# A helical minibinder against a bacterial transcriptional regulator

The starting design is a 78-residue, four-helix minibinder against a bacterial DNA-binding transcriptional regulator. Its first two helices lie against a largely hydrophobic surface, while the rest reaches across a more polar one.

Target: MKIERVLTKKEEKLAEERFYEAIMSLNDVDEYRSFFNDIFTPAEFESIKDRWSVAELLDKGYTYREIKTMTGVSLTTIGRVARFLFDGANGYKVALERIKTNERKN

Starting binder: QDLFDYLLETLLKIGGDDGKRAIAAFVMASLRSMAEDKAAGEKPAHSDENDAHLTEEDIAAMEAEYERLYRRYKGLDQ

Predicted starting complex, target first:
């Protein structure tokens, strides 16, 4: 993976906006799966998926040790995901709330 | 990949831009979390080396802090 360097905060924000635009342009699971497989290494993609599993279990109230047993993810990473879920930019929380709302209607 | 496919399918079923925005928000949060791990010098998420310095007391303290945050997050504090 190549990351552009020597970007100002304004340029970093623009790059994030362009990435969001790319995500918004995709229309189904197959397109998302293809896109993610192209831009992430297998290890990176596995890490993203593991973090979702951890966030979901944290939202359900499992202990860190239970989550480590269930997922194999280190306690250190589990703690970091917990901070993002509870105090972060709300990315995990938004996704969890949307899924829970949809599950109630189904 | 089953769980992740379910996440994508469910968010896309919401329709319109809201599902896609949720996908983007989740991915960005995950990338920021991964960047913090890398900046801290951590190995891949499954590496036991990341936990090597944690004592039982350290783990208990981490879980106690988690419990406080979780109760606030769910509105269960009294």
């Amino acid at each position: 993976m190549k990351i552009e360097r020597v970007l100002t905060k304004k340029e970093e924000k623009l790059a994030e906006e362009r990435f969001y635009e790319a995500i918004m342009s995709l229309n189904d699971v197959d397109e998302y799966r293809s896109f993610f497989n192209d831009i992430f290494t297998p290890a990176e993609f596995e890490s993203i998926k593991d973090r979702w599993s951890v966030a979901e279990l944290l939202d359900k109230g499992y202990t860190y040790r239970e989550i480590k047993t269930m997922t194999g993810v280190s306690l250190t990473t589990i703690g970091r995901v917990a901070r993002f879920l509870f105090d972060g930019a709300n990315g995990y929380k938004v996704a969890l709330e949307r899924i829970k709302t949809n599950e109630r209607k189904n | 990949q089953d769980l992740f496919d379910y996440l994508l399918e469910t968010l896309l079923k919401i329709g319109g831009d809201d599902g896609k925005r949720a996908i983007a928000a989740f991915v960005m949060a995950s990338l920021r979390s991964m960047a913090e791990d890398k900046a801290a010098g951590e190995k891949p998420a499954h590496s036991d080396e990341n936990d090597a310095h944690l004592t039982e007391e350290d783990i208990a303290a981490m879980e106690a802090e988690y419990e406080r945050l979780y109760r606030r997050y769910k509105g269960l504090d009294q």

Binder helices 1 and 2 cover target Phe36, Ile48, Trp52 and Tyr92. Helix 3 meets target Ser74 through Thr76, and helix 4 runs past target Tyr64 and Phe86. All structures and binding effects here are computed, and none has been measured.

## Serine 33 to isoleucine, aspartate 51 to histidine

Binder Ser33 hydrogen-bonds to target Arg51, while binder Asp51 pairs with target Lys68 and hydrogen-bonds to Leu75 and Thr76. One would expect this variant to bind more weakly than the start, which remains the template. The isoleucine adds packing, but those polar bonds disappear, probably explaining the loss. Neither swap can be blamed alone.

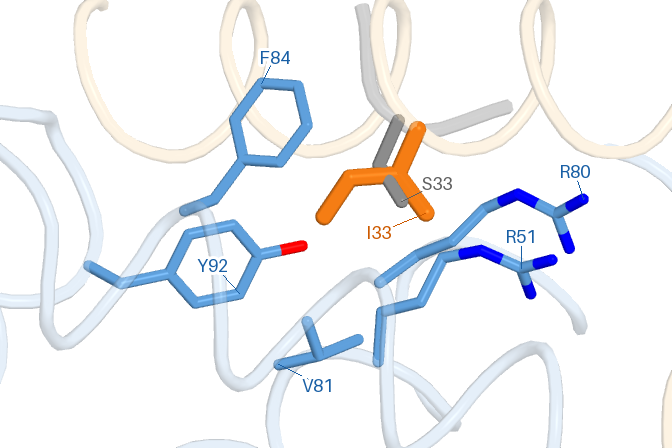
Serine 33 (gray) to isoleucine (orange), with target Arg51, Arg80 and Phe84 in blue. Dashes in these pictures mark polar contacts in a single prediction; the description keeps to bonds found in a majority of the models.

## Glutamine 1 to phenylalanine, tyrosine 66 to glutamine

Binder Gln1 grazes target Arg33. Binder Tyr66 lies against target Tyr64 and Phe86 and bonds to the Leu58 and Tyr62 backbones. If tested, this variant should come out level with the template. The phenylalanine finds no lasting partner, and the glutamine keeps the Tyr62 bond and Tyr64 contact, suggesting the ring is dispensable.

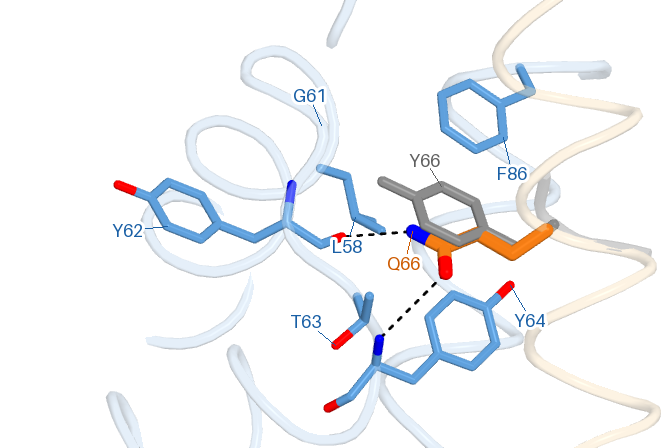
Tyrosine 66 to glutamine, beside target Leu58, Tyr62 and Tyr64.

## Tyrosine 66 to arginine

This swap replaces the same tyrosine, with its two backbone bonds. Predicted affinity increases, and the variant becomes the template. Arginine simply rests against target Thr63 and Tyr64, without a salt bridge, so the contacts do not explain the gain.

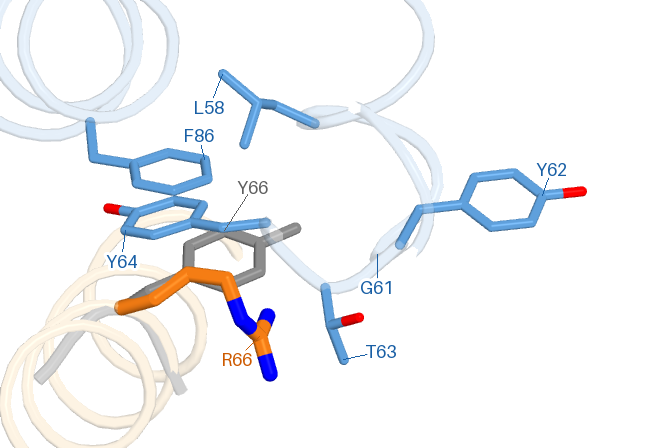
Tyrosine 66 to arginine, beside target Thr63 and Tyr64.

## Leucine 7 to methionine

Binder Leu7 touches target Trp52 and Ile99. The prediction is enhanced binding, and the swap is carried forward. Methionine keeps both partners, and its flexible chain may fit them more comfortably. Binder Tyr6 also regains a hydrogen bond to target Glu103.

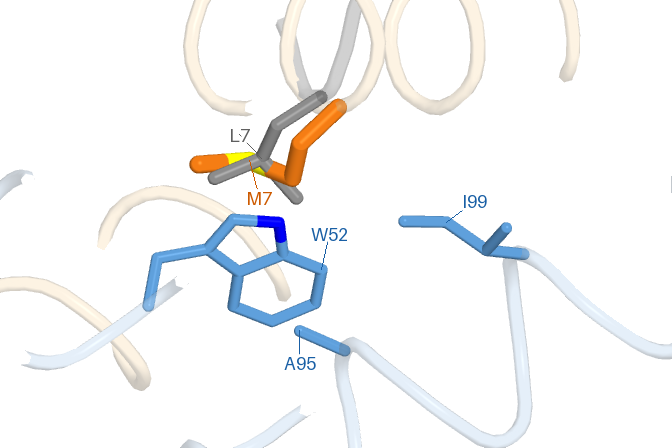
Leucine 7 to methionine, with target Trp52 and Ile99.

## Alanine 29 to methionine

Binder Ala29 sits against target Tyr92. One would expect the variant to bind just as tightly as the template, which is retained in a tie. Methionine adds target Phe84, Ala89 and Gly91, but binder Arg32 loses its contact with Phe84, perhaps cancelling any benefit.

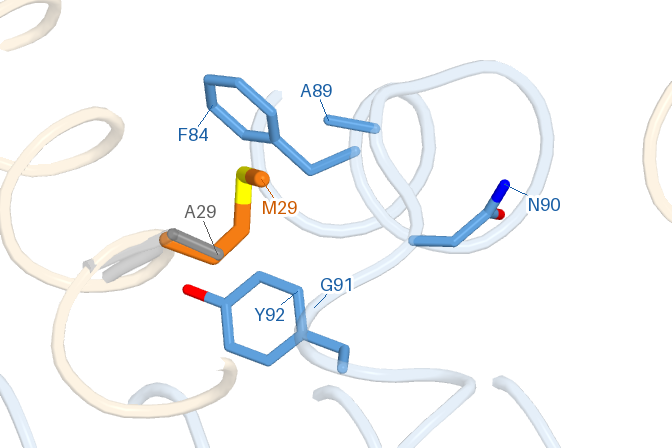
Alanine 29 to methionine, near target Phe84 and Tyr92.

## Glutamate 56 to tyrosine

Binder Glu56 forms a salt bridge with target Arg65. The variant is predicted to finish level with the template. Tyrosine makes no stable contact, so the bridge apparently contributes little.

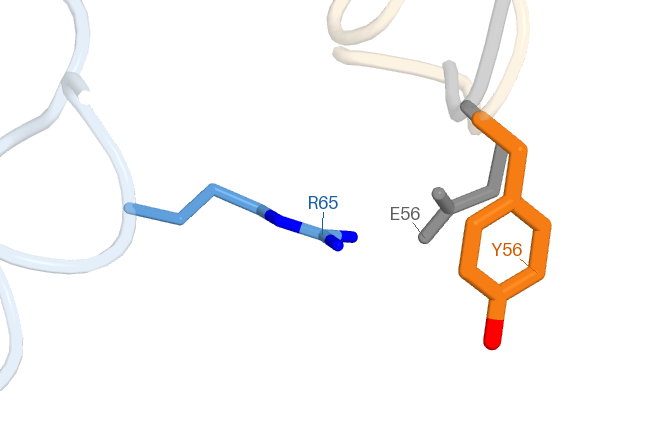
Glutamate 56 to tyrosine, with target Arg65.

## Leucine 8 to tyrosine

Binder Leu8 rests on target Val29. The swap decreases modelled affinity and is dropped. Tyrosine reaches target Phe36 instead, while binder Phe4 loses touch with that ring, suggesting that the added bulk disturbs neighbouring packing.

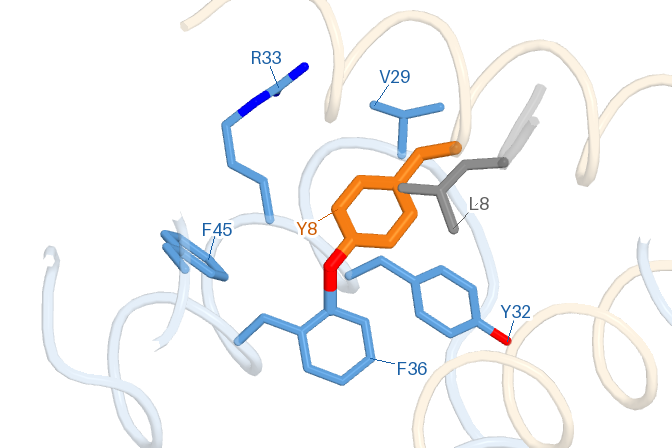
Leucine 8 to tyrosine, near target Val29 and Phe36.

## Aspartate 18 to glutamate

The backbone of binder Asp18 hydrogen-bonds to target Arg98. The prediction is no change in binding. Glutamate adds packing and a salt bridge to that arginine, but the costs of shedding water and ordering two flexible chains may offset them.

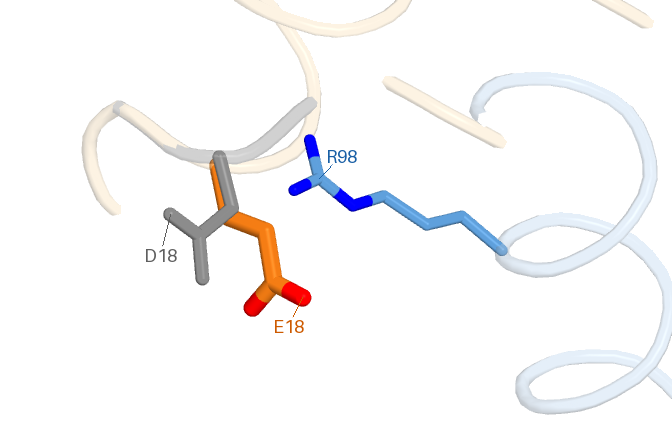
Aspartate 18 to glutamate, with target Arg98.

## Phenylalanine 4 to glutamine

Binder Phe4 nestles among target Phe36, Phe45 and Lys49. One would expect the variant to bind more weakly, so the template stands. Glutamine keeps the latter two contacts but loses Phe36, and other helix 1 contacts fall away. A polar amide probably substitutes poorly in this aromatic cluster.

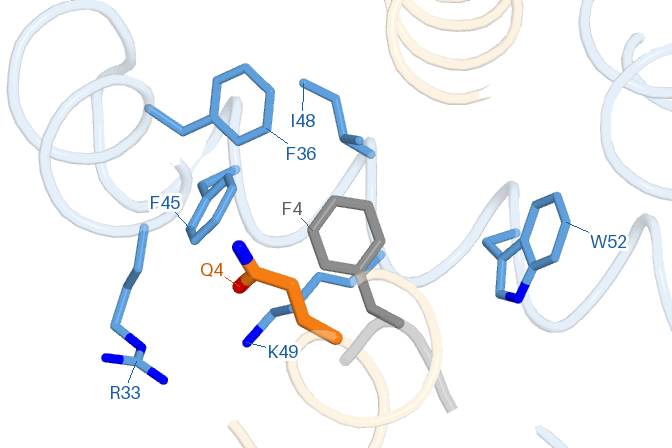
Phenylalanine 4 to glutamine, among target Phe36, Phe45 and Lys49.

## Alanine 40 to tyrosine

Binder Ala40 only brushes target Arg80. If tested, the variant should match the template. Tyrosine hardly engages the arginine either, consistent with a position at the rim of the interface.

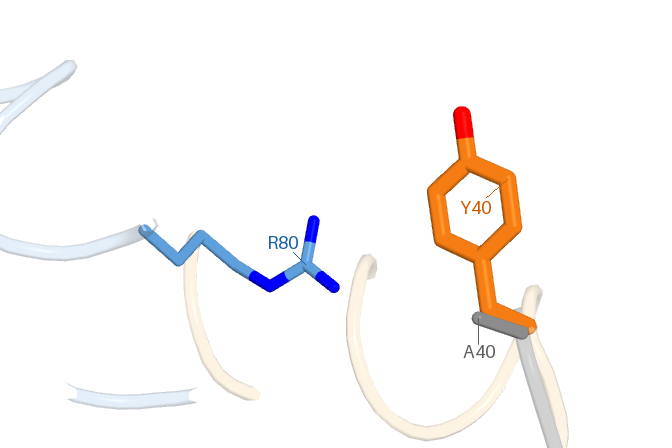
Alanine 40 to tyrosine, near target Arg80.

## Leucine 3 to methionine

Binder Leu3 makes glancing contact with target Trp52, Ser53 and Glu56. The swap does not alter computed affinity. Methionine settles against the last two, but these polar partners probably offer little hydrophobic reward.

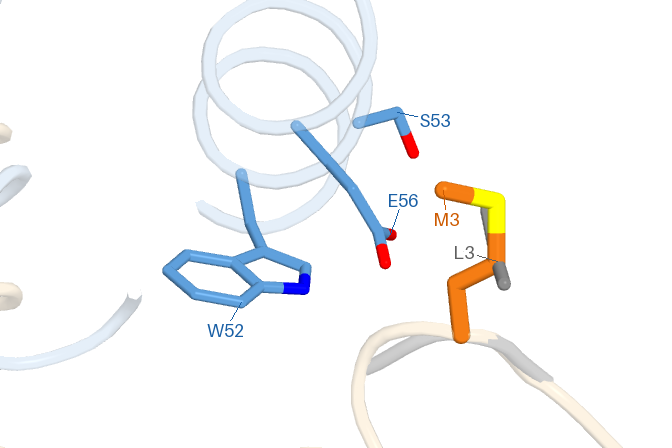
Leucine 3 to methionine, beside target Trp52, Ser53 and Glu56.

## Alanine 24 to methionine, arginine 66 to lysine

Binder Ala24 touches target Tyr20 and Ile23, and binder Arg66 touches target Thr63 and Tyr64. Predicted binding is unchanged, and neither swap is kept. Methionine finds no new partners. Lysine bonds to the backbones of target Gly61 and Tyr62 and contacts Tyr64 and Phe86. Either basic residue may serve, though the paired swaps could mask each other.

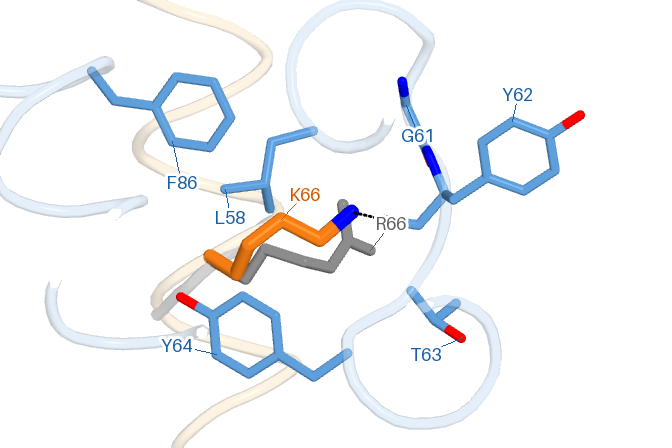
Arginine 66 to lysine, with target Gly61, Tyr62, Tyr64 and Phe86.

## Leucine 69 to tryptophan

Binder Leu69 leans on target Phe86 and Asp87. One would expect the variant to bind about as tightly as the template. Tryptophan keeps Phe86 and trades Asp87 for Ala82 and Arg83, apparently an even exchange.

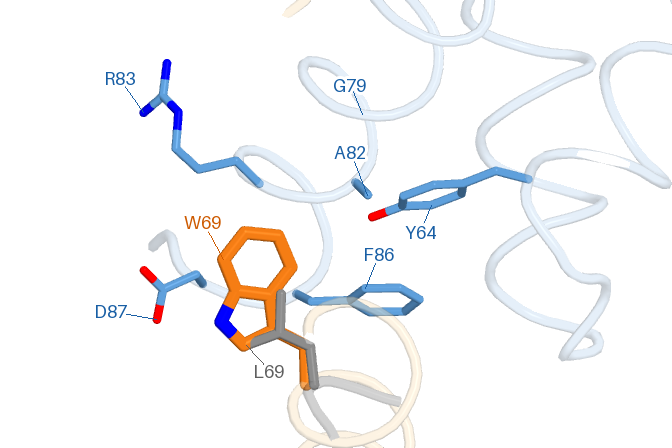
Leucine 69 to tryptophan, near target Ala82, Arg83 and Phe86.

## Leucine 3 to proline, phenylalanine 26 to valine

Binder Leu3 skims target Trp52, Ser53 and Glu56, while binder Phe26 presses against target Ile48, Trp52 and Tyr92. The variant is predicted to come out far ahead and becomes the template.

The proline's backbone hydrogen-bonds to Trp52, and valine retains Trp52 and Tyr92. Binder Phe4 now reaches target Ile48 and Trp52, and binder Leu8 gains target Tyr32. Removing the bulky ring may let helix 1 seat more closely, and proline often suits a helix's first turn. Neither swap is tried alone, so the credit belongs to the pair.

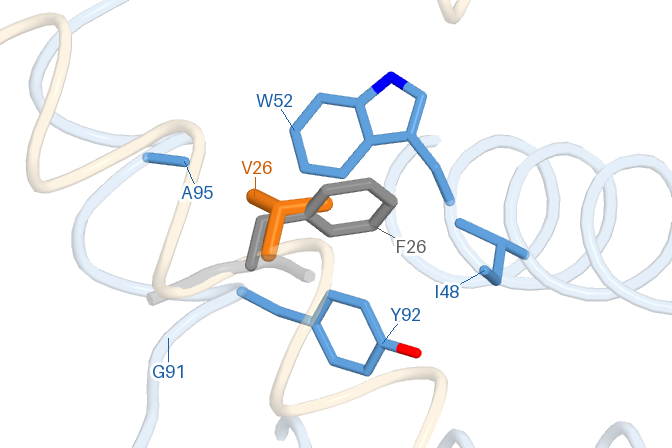
Phenylalanine 26 to valine, among target Ile48, Trp52 and Tyr92.

## Aspartate 18 to glutamate, glutamate 65 to leucine

Binder Asp18 now both touches and hydrogen-bonds to target Arg98, whereas binder Glu65 has no consistent partner. The swaps leave predicted affinity unaltered. The Arg98 salt bridge forms again without evident benefit, and leucine does not engage the target.

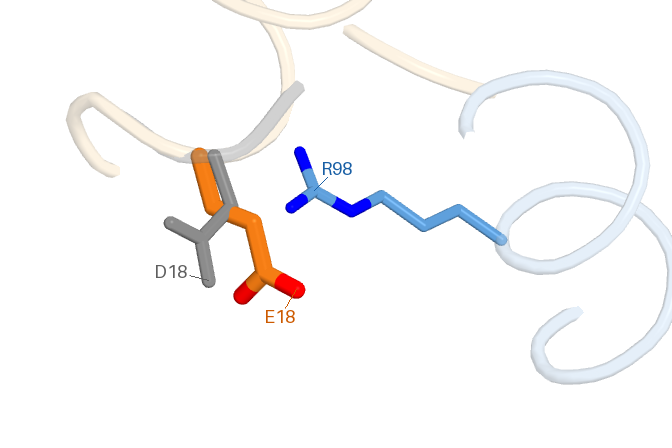
Aspartate 18 to glutamate, beside target Arg98.

## Alanine 29 to glutamate

Binder Ala29 still contacts only target Tyr92. The prediction is no effect on binding. Glutamate adds target Ala89 and Gly91, including a bond to the glycine's backbone. As with methionine, extra contacts here seem to count for little.

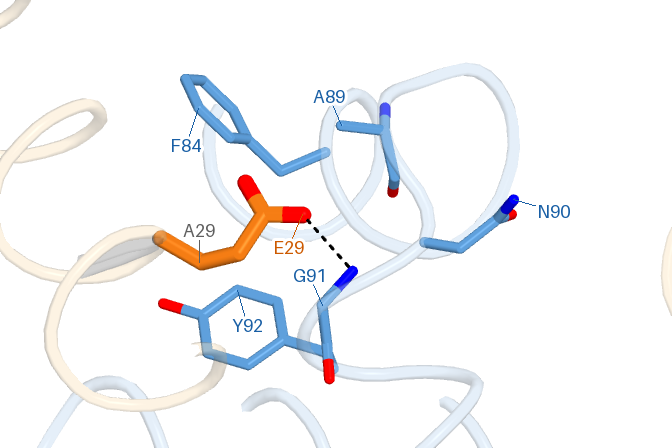
Alanine 29 to glutamate, near target Ala89, Gly91 and Tyr92.

## Arginine 66 to tyrosine

Binder Arg66 lies along target Thr63 and Tyr64. One would expect this reversion to bind more weakly than the template, so arginine stays. Tyrosine recovers its original backbone bonds and broader packing, so the contacts again fail to explain the ranking. A preference for positive charge would fit the glutamine and lysine variants too, but remains an inference.

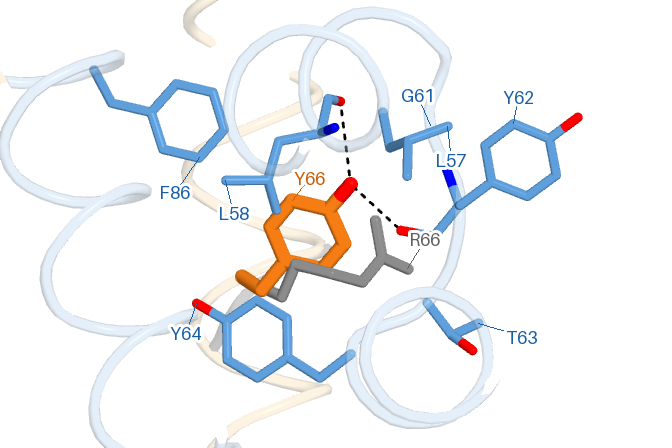
Arginine 66 to tyrosine, with target Leu58, Tyr62, Tyr64 and Phe86.

## The final design and what the target wants

The best design combines leucine 3 to proline, leucine 7 to methionine, phenylalanine 26 to valine and tyrosine 66 to arginine. It is predicted to bind far better than the start, with a confidently modelled interface.

Final binder: QDPFDYMLETLLKIGGDDGKRAIAAVVMASLRSMAEDKAAGEKPAHSDENDAHLTEEDIAAMEAERERLYRRYKGLDQ

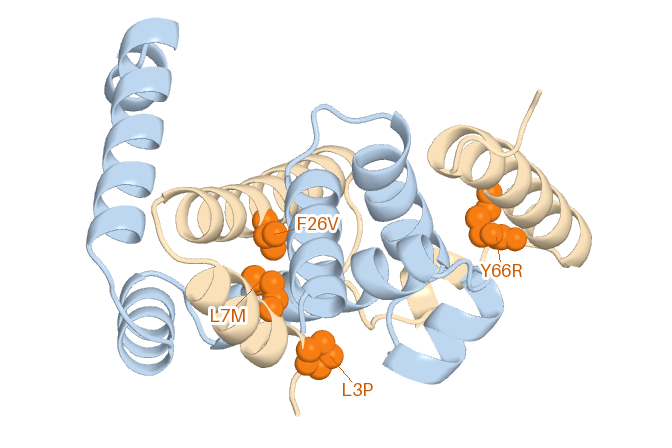
The final complex, with the target pale blue, the binder pale orange and the changed side chains as orange spheres.

The predictions favor well-fitted hydrophobic packing from binder helices 1 and 2. That means an aromatic ring at position 4 against target Phe36 and Phe45, methionine at 7 against target Trp52 and Ile99, leucine at 8, and proline at 3 together with valine at 26. On the polar side, they favor keeping binder Ser33 and Asp51, bonded to target Arg51 and Lys68 respectively, and placing arginine, or possibly lysine, at 66 beside target Tyr64.

They argue against glutamine at 4, tyrosine at 8 or 66, and giving up the polar bonds at 33 and 51 together. Binder positions 18, 29, 40, 56 and 69 tolerate the swaps tried but do not reward them, so an added contact or salt bridge is not enough reason to expect tighter binding.